Side-chain edits to a minibinder against streptogramin A acetyltransferase

An exposed isoleucine marked the centre of the chosen site on streptogramin A acetyltransferase from Enterococcus faecium, and both interface helices of a 75-residue minibinder closed around it. Structures and outcomes alike came from computation rather than experiment, so each effect on binding is at best a plausible estimate.

Target sequence: MGPNPMKMYPIEGNKSVQFIKPILEKLENVEVGEYSYYDSKNGETFDKQILYHYPILNDKLKIGKFCSIGPGVTIIMNGANHRMDGSTYPFNLFGNGWEKHMPKLDQLPIKGDTIIGNDVWIGKDVVIMPGVKIGDGAIVAANSVVVKDIAPYMLAGGNPANEIKQRFDQDTINQLLDIKWWNWPIDIINENIDKILDNSIIREVIWKK

Starting binder sequence: MQTAEEIIEEYEHSVFMQKYIYRAMLNQVEHSGLSEEDKKKEKQEKKERLEDALKFTLKYDIQELEEYAERVANQ

In silico complex, binder last:
């Protein structure tokens, strides 16, 4: 049966672990899959970890299903960039005759949408920079700063984060990406959790749409 | 949990940042190659976009304030 994915606090007596779909689905330009959770540092809800995400820019944040998001992870969207074609100092902000130096929108680095796939594990205190794509099944090591895309089923880490190694051989990765067990009906997932956990789902056909 | 003051401060900061972006959009339109008629049309579209964005932001923060008030009432 499994927990209700729309229950914000699925663990009785625990207010640190939260399913994030019920928290984030009310936000503009945010999509989140069921069963993705955040383990908070101090009871903060995950919407407070999404920084500079302003509706006027229309940049989208997408987080897939079954993600594990460690304490203190932050996602930085496009809303606070400085022009970088010369000085980064925002003279116009301080007025007093400098307000006429307002930048044009195309002088601000806008990196586009941020997409986190399914079955992703993001370690404690990871910072995700604007516009990156993190593939299904990736692991991002604690304290990393993700500045560029991470391929599916890669282990990545560092500041700046780099891909370290594939979690599995390429044939296994290709099969997992074809199977996409996170999209199975929940009853099928419930019956096959042990096979999901040990990758034996690649050795038989369990479910087909 | 956030206080009402913290929620209001976050709303005001969001308004400030979104107005900043709006002004950058207007500056882009002003320095475009568009006709003066088309510039006026584009500036009106950006104004409507700002209004919609601020209305959505306000709706979200009102919901948070309602939840805060309920928590305080149950203490």
């Amino acid at each position: 049966m499994g927990p209700n994915p729309m229950k914000m606090y699925p663990i009785e007596g625990n207010k640190s672990v939260q399913f994030i779909k019920p928290i984030l689905e009310k936000l503009e330009n945010v999509e989140v899959g069921e069963y993705s959770y955040y383990d908070s540092k101090n009871g903060e809800t995950f919407d407070k970890q999404i920084l500079y995400h302003y509706p006027i820019l229309n940049d989208k944040l997408k987080i897939g299903k079954f993600c594990s998001i460690g304490p203190g992870v932050t996602i930085i969207m496009n809303g606070a960039n400085h022009r970088m074609d010369g000085s980064t100092y925002p003279f116009n902000l301080f007025g007093n005759g400098w307000e006429k130096h307002m930048p044009k929108l195309d002088q601000l680095p806008i990196k586009g949408d941020t997409i986190i796939g399914n079955d992703v594990w993001i370690g404690k205190d990871v910072v995700i920079m604007p516009g990156v794509k993190i593939g299904d099944g990736a692991i991002v090591a604690a304290n990393s700063v993700v500045v560029k895309d991470i391929a599916p089923y890669m282990l990545a880490g560092g500041n700046p984060a780099n891909e370290i190694k594939q979690r599995f051989d390429q044939d296994t990765i290709n099969q997992l990406l074809d199977i996409k067990w996170w999209n199975w009906p929940i009853d099928i997932i419930n019956e096959n959790i042990d096979k999901i956990l040990d990758n034996s789902i690649i050795r038989e056909v369990i479910w087909k749409k | 949990m956030q206080t009402a003051e913290e929620i209001i401060e976050e709303y005001e900061h969001s308004v400030f940042m979104q107005k900043y972006i709006y002004r950058a959009m207007l500056n882009q339109v002003e320095h475009s190659g568009l006709s003066e008629e088309d510039k006026k049309k584009e500036k009106q579209e950006k104004k409507e976009r700002l209004e919609d964005a601020l209305k959505f932001t306000l709706k979200y923060d009102i919901q948070e304030l309602e939840e805060y008030a309920e928590r305080v009432a149950n203490q």

That isoleucine was target Ile56, flanked by Tyr54, Pro55 and Leu57. The binder's first helix ran across this patch to target Leu93 and the stretch from Met102 to Asp106. Its second helix passed target Ile56 on the way to a charged edge formed by target Lys26, Glu28, Asp47 and Lys48. Each trial edited the running best, initially the starting binder.

Trial 1 made Arg23Tyr/Gln28Arg/Arg49Thr. In the binder's first helix, Arg23 had rested on target Met102, while Gln28 had touched target Lys104 and hydrogen-bonded to target Asp106. In its second helix, Arg49 had hydrogen-bonded to the backbone of target Ile56. Predicted binding was far weaker, and the edits were dropped. The binder could no longer be placed reliably, so the loss could not be traced to any one edit.

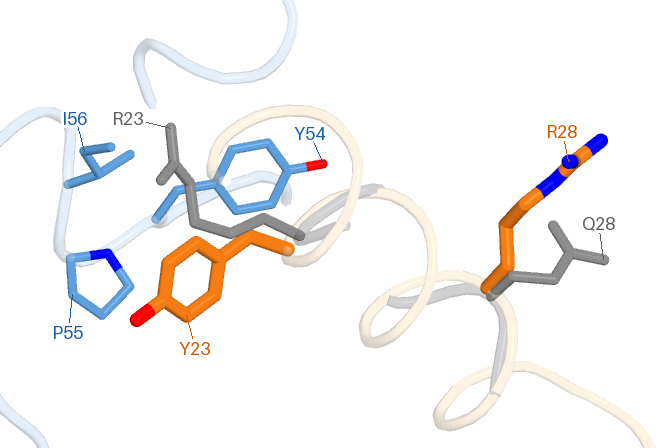
Arg23Tyr and Gln28Arg with target Tyr54, Pro55 and Ile56, the old binder overlaid on the new pose, with old side chains gray, new ones orange and target residues blue. Only one of the repeated predictions is pictured each time, with dashes for its possible hydrogen bonds; the text counts only contacts that most of the models share.

Trial 2 tested Gln28Gly, at the glutamine that had hydrogen-bonded to both the backbone and side chain of target Asp106. The variant was predicted to bind more weakly and was set aside. Glycine only grazed target Lys104, and polar contacts gained on the binder's second helix did not compensate. The lost hydrogen bonds probably mattered, as may glycine's tendency to loosen a helix.

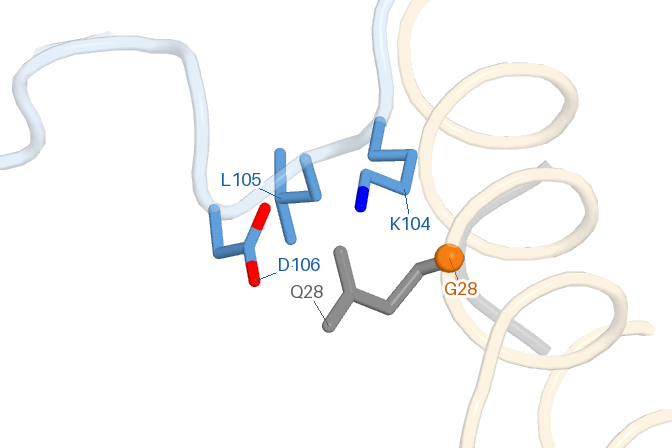
Gln28Gly beside target Lys104, Leu105 and Asp106.

Trial 3 combined Ala24Met/Arg49Tyr/Ala53Phe. Binder Ala24 had lain against target Leu105, binder Arg49 against target Ile56, and binder Ala53 against target Pro55 and Ile56. Predicted binding became much weaker, leaving the running best unchanged. No dependable arrangement of the complex emerged. Crowding was a plausible cause, since both alanines had given way to large side chains, but this trial could not locate it.

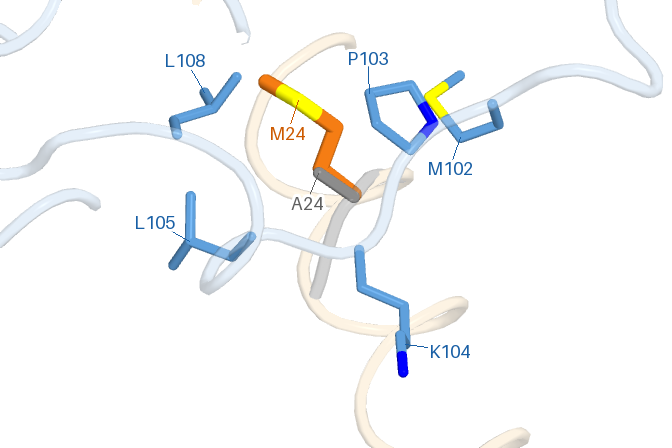
Ala24Met with target Met102, Pro103, Lys104, Leu105 and Leu108.

Trial 4 introduced Arg49Ile/Phe56Arg/Glu64Leu along the second helix. Binder Arg49 had held the backbone of target Ile56, binder Phe56 had covered target Leu27 and Glu28, and binder Glu64 had paired with target Lys48 near the like-charged target Asp47. Predicted binding was about the same, and the edits were not kept. The new arginine formed a salt bridge with target Glu28 and a hydrogen bond to the backbone of target Pro55, whereas the isoleucine and leucine made little or no contact. Gains and losses may have cancelled.

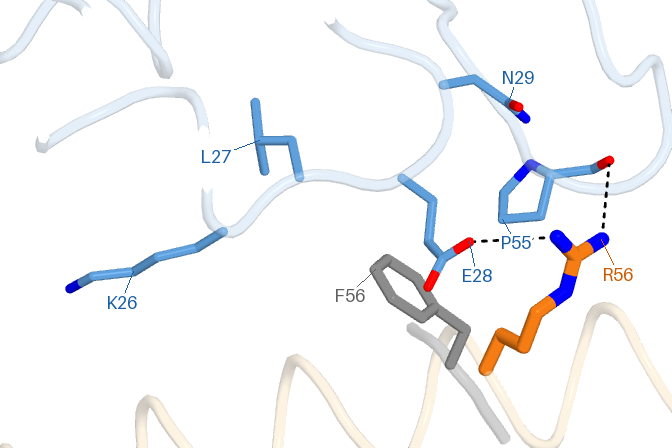
Phe56Arg with target Lys26, Leu27, Glu28, Asn29 and Pro55.

In trial 5, Glu67Gln removed a second-helix charge that had only brushed target Lys26. This left predicted binding essentially unchanged, and the glutamate stayed. Glutamine made the same marginal contact, suggesting that the position contributed little in this design.

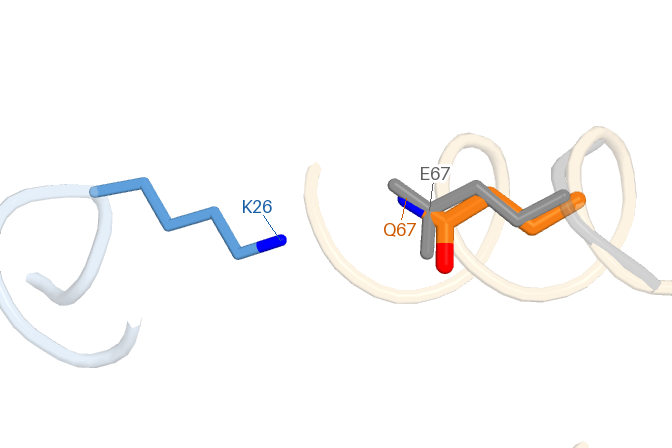
Glu67Gln near target Lys26.

Trial 6 made Ala53Phe alone, where the binder's methyl group had sat against target Pro55 and Ile56. Far weaker binding was predicted, and the edit was discarded. The binder's placement again became uncertain. The helix probably approached the target too closely here to admit an aromatic ring, which would have been enough to account for trial 3.

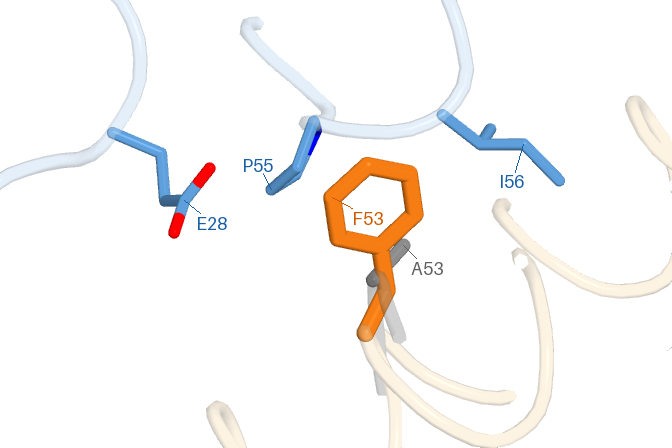
Ala53Phe with target Glu28, Pro55 and Ile56.

Trial 7 tested Tyr60Arg. This second-helix tyrosine had leaned on target Lys26 and Leu27 and hydrogen-bonded to target Asp47. Predicted binding was stronger, and the variant became the running best. Arginine preserved the packing and formed a salt bridge with target Asp47. Its long aliphatic stem and charged tip apparently suited this mixed surface, despite the nearby positive charges of target Lys26 and Lys48.

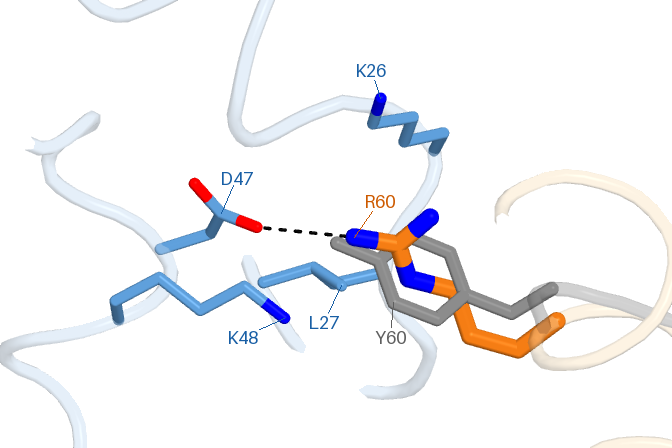
Tyr60Arg among target Lys26, Leu27, Asp47 and Lys48.

Trial 8 made Gln2Glu/Asp61Tyr/Gln63Arg. Gln2, in the binder's N-terminal loop, had hydrogen-bonded to target Lys48. On its second helix, Asp61 had made no lasting contact and Gln63 had skimmed target Lys26. Together the edits strengthened predicted binding, and all were carried forward. The glutamate formed a salt bridge with target Lys48, the arginine lay against target Lys26 despite their like charges, and the tyrosine found no consistent partner. No single edit could be credited.

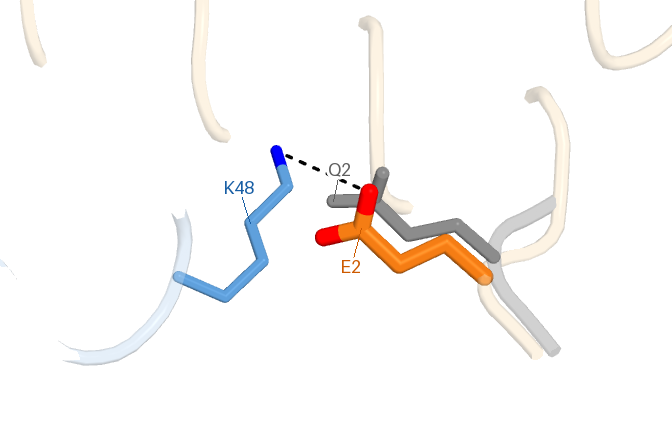
Gln2Glu beside target Lys48.

Trial 9 applied Ala24Met alone, at a residue whose backbone had hydrogen-bonded to that of target Leu105. Predicted binding hardly moved, so alanine remained. Methionine retained the bond and added packing against target Met102, Pro103, Leu105 and Leu108. There appeared to be room for a larger side chain, although the extra contact brought no evident benefit.

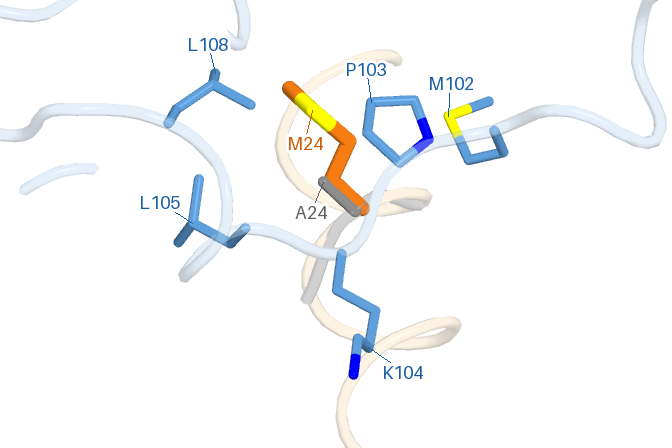
Ala24Met alongside target Met102, Pro103, Lys104, Leu105 and Leu108.

Trial 10 combined Glu2Gln/Arg60Tyr/Glu64Leu. Both binder glutamates had formed salt bridges with target Lys48, and the arginine with target Asp47. The variant was predicted to bind about as well as the running best and was not adopted. Glutamine and tyrosine supplied hydrogen bonds in place of their salt bridges, while leucine scarcely reached target Lys48. New hydrogen bonds from binder Arg23, Arg49 and Arg63 to the target backbone may have offset the losses, as may the removal of a negative charge near target Asp47.

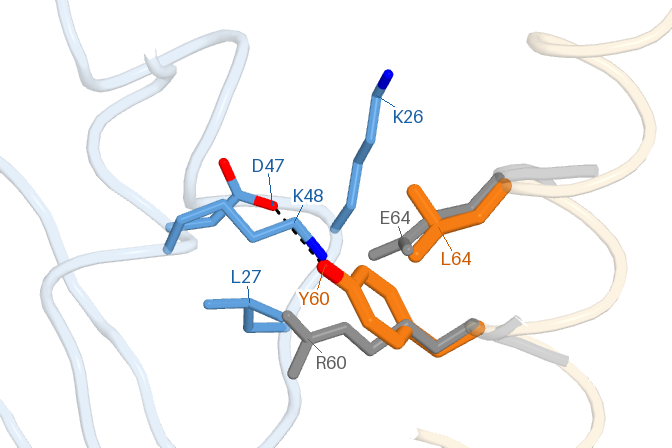
Arg60Tyr and Glu64Leu with target Lys26, Leu27, Asp47 and Lys48.

Trial 11 isolated Glu2Gln, at the loop residue that had paired with target Lys48. No appreciable change in binding was predicted, and glutamate was retained. Glutamine still lay against the lysine and hydrogen-bonded to it. A neutral polar partner thus seemed sufficient, and this salt bridge alone was unlikely to explain trial 8.

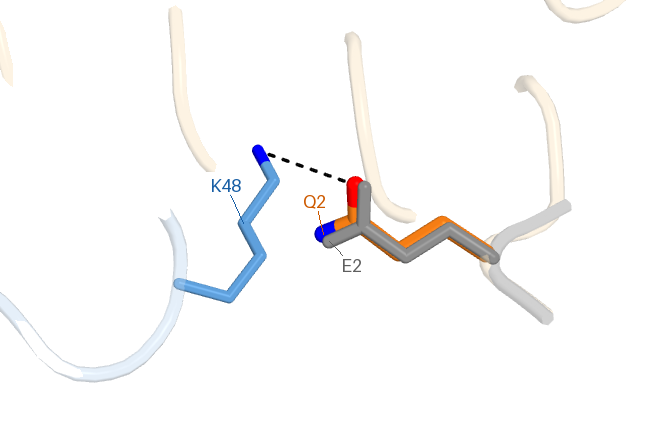
Glu2Gln beside target Lys48.

In trial 12, Phe56Lys replaced a binder ring that had rested on target Glu28. Predicted binding was slightly stronger, making this the running best. Lysine formed a salt bridge with target Glu28 and packed against both it and target Pro55. A flexible cation probably matched the acidic neighbour better than a ring did, consistent with the similar bridge made by arginine in trial 4.

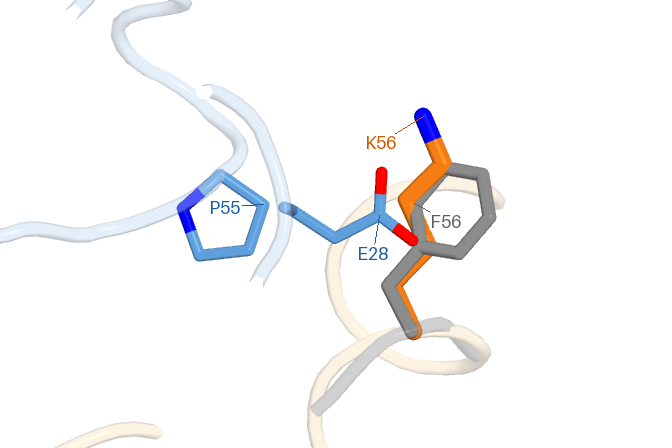
Phe56Lys with target Glu28 and Pro55.

Trial 13 made Arg60Tyr alone. In the running best, this arginine had touched target Leu27 and lain near target Lys48, without a steady bridge to target Asp47. Predicted binding weakened, and arginine stayed. Tyrosine recovered its original contacts, but binder Tyr20 lost its packing with target Met102 and Pro103 amid other shifts on the first helix. The result agreed with trial 7, although local contacts did not readily explain it, and trial 10 suggested that the preference depended on the surrounding residues.

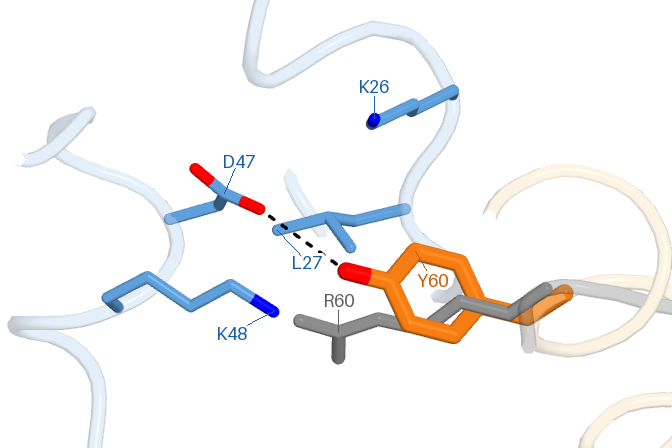
Arg60Tyr among target Lys26, Leu27, Asp47 and Lys48.

Trial 14 tested Glu64Leu, at the glutamate that had bridged to target Lys48 while lying close to target Asp47. Predicted binding held level, and the edit was not taken up. Leucine made only glancing contact with the lysine, while binder Arg60 regained its salt bridge with target Asp47. Removing an attraction and a repulsion together may have had little net effect.

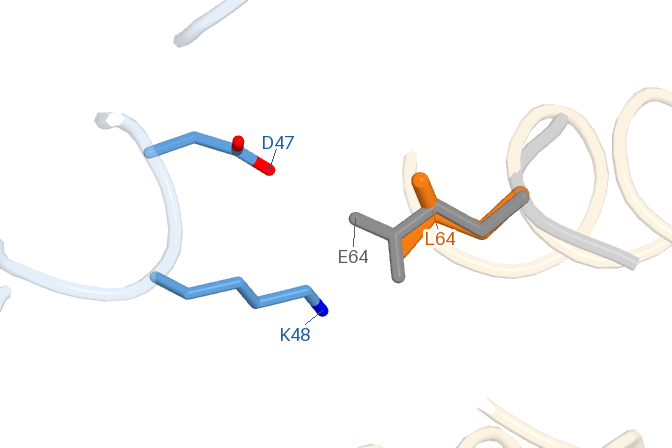
Glu64Leu near target Asp47 and Lys48.

Trial 15 made Ala53Gly, deleting the methyl group that had met target Pro55 and Ile56. The prediction was for similar binding, and alanine was kept. Glycine had only faint contact with target Pro55. Taken with trial 6, this suggested that smallness mattered more here than the packing of the methyl group.

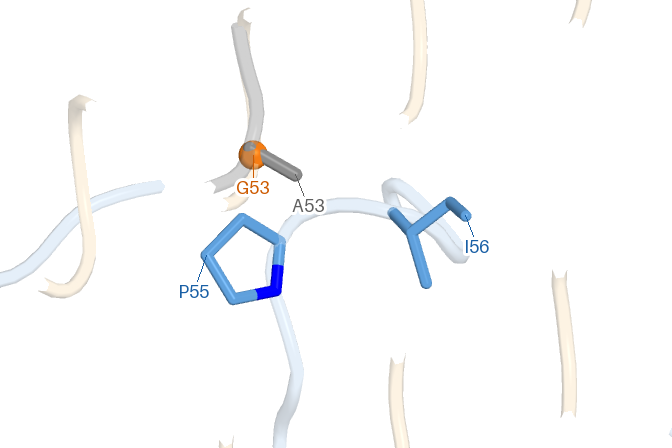
Ala53Gly beside target Pro55 and Ile56.

In trial 16, Arg63Gln reverted the binder residue that had lain against target Lys26. Predicted binding was neither clearly stronger nor weaker, and the running best stood. Glutamine hardly reached the lysine, and binder Arg60 again paired with target Asp47. Neither binder Glu2 nor Arg63 therefore seemed individually necessary, and because Asp61Tyr had not been isolated, the gain in trial 8 remained unexplained.

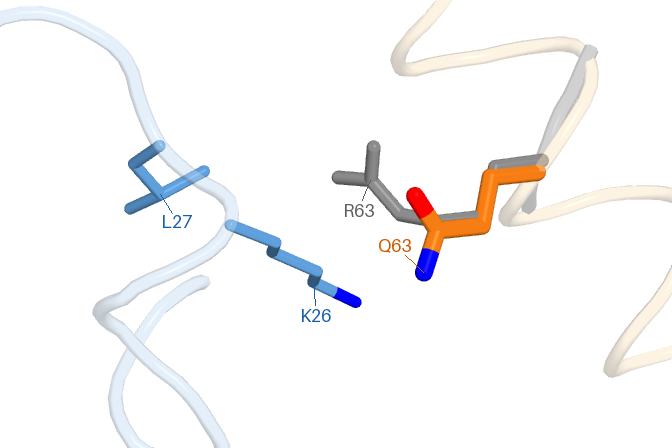
Arg63Gln with target Lys26 and Leu27.

Trial 17 introduced Tyr20His in the first helix. The tyrosine had hydrogen-bonded to target Asn92 and packed against it and target Met102 and Pro103. Binding was predicted to be much the same, so tyrosine remained. Histidine preserved the hydrogen bond and settled against target Leu93 and Met102. Either polar aromatic ring seemed able to serve this partly hydrophobic surface.

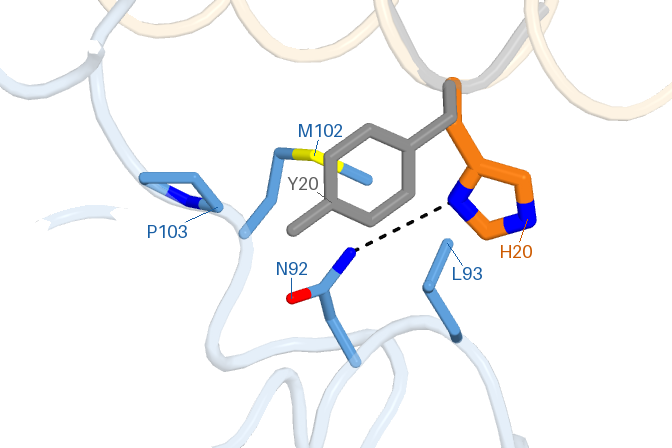
Tyr20His with target Asn92, Leu93, Met102 and Pro103.

Trial 18 combined Glu10Tyr/Ile21Leu/Arg49Val. Binder Glu10 had paired with target Lys48, binder Ile21 had covered target Ile56 and Leu57, and binder Arg49 had packed against target Ile56 and bonded to its backbone. Weaker predicted binding followed, and the edits were dropped. Leucine kept the isoleucine's contacts, but tyrosine merely brushed target His53, and valine only just reached target Ile56. The lost polar contacts were the likelier cause, though the effects could not be separated.

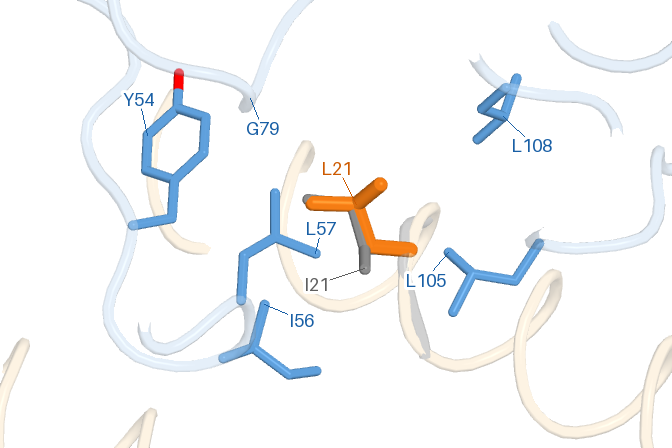
Ile21Leu with target Tyr54, Ile56, Leu57, Gly79, Leu105 and Leu108.

Trial 19 made His13Val/Leu50Met/Arg63Tyr. Binder His13 had grazed target Tyr54, binder Leu50 had rested on target Ile56, and binder Arg63 on target Lys26. Predicted binding was weaker, and the running best was retained. Each new side chain kept its predecessor's partner, so direct contacts did not explain the result. Elsewhere, binder Tyr20 lost its hydrogen bond to target Asn92, and binder Glu67 lost a salt bridge it had acquired with target Lys26.

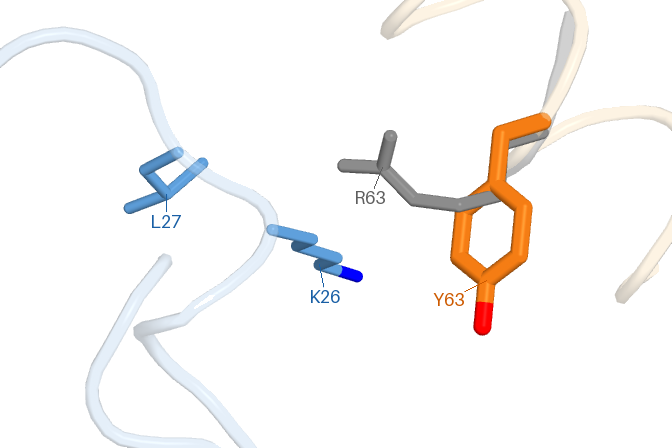
Arg63Tyr near target Lys26 and Leu27.

The best design overall came from trial 12 and carried Gln2Glu/Phe56Lys/Tyr60Arg/Asp61Tyr/Gln63Arg. Its predicted binding was far stronger than that of the starting binder, and its interface was modelled with confidence.

Final binder sequence: METAEEIIEEYEHSVFMQKYIYRAMLNQVEHSGLSEEDKKKEKQEKKERLEDALKKTLKRYIRELEEYAERVANQ

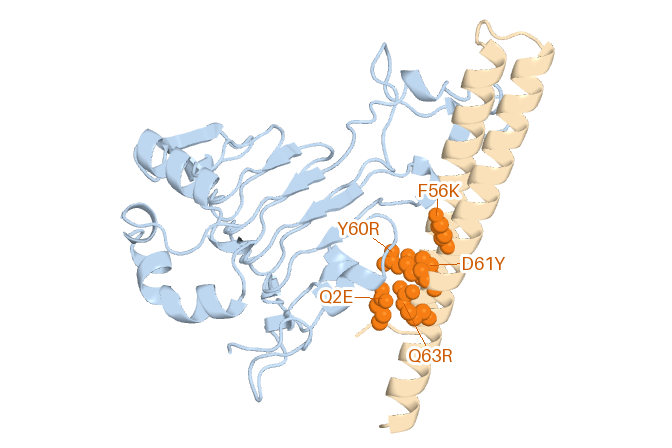
The whole final complex, with the target pale blue, the binder pale orange and the side chains that differ from the start shown as orange spheres.

The predictions favored a binder that enclosed the target's Tyr54 to Leu57 patch with hydrophobic side chains, here binder Met17, Ile21, Met25 and Leu50, while binder Gln18 and Arg49 hydrogen-bonded to the backbone of target Ile56. These roles were inferred mainly from contacts, since none of these residues was edited alone. Along the first helix, the predictions favored a hydrogen-bonding glutamine at binder position 28, facing target Asp106, and accepted either tyrosine or histidine at position 20. At the charged edge, they preferred long cationic side chains to aromatic rings: arginine at binder position 60, near target Leu27 and Asp47, and, slightly, lysine at binder position 56, opposite target Glu28.

Binder positions 2, 24, 63, 64 and 67 tolerated the single edits tried. The predictions argued against glycine at binder position 28 and, less certainly, against replacing binder Arg49, which was lost in several weaker combinations and one neutral one. Most clearly, they favored a small residue at binder position 53, with no bulky ring where the helix passed over target Pro55 and Ile56.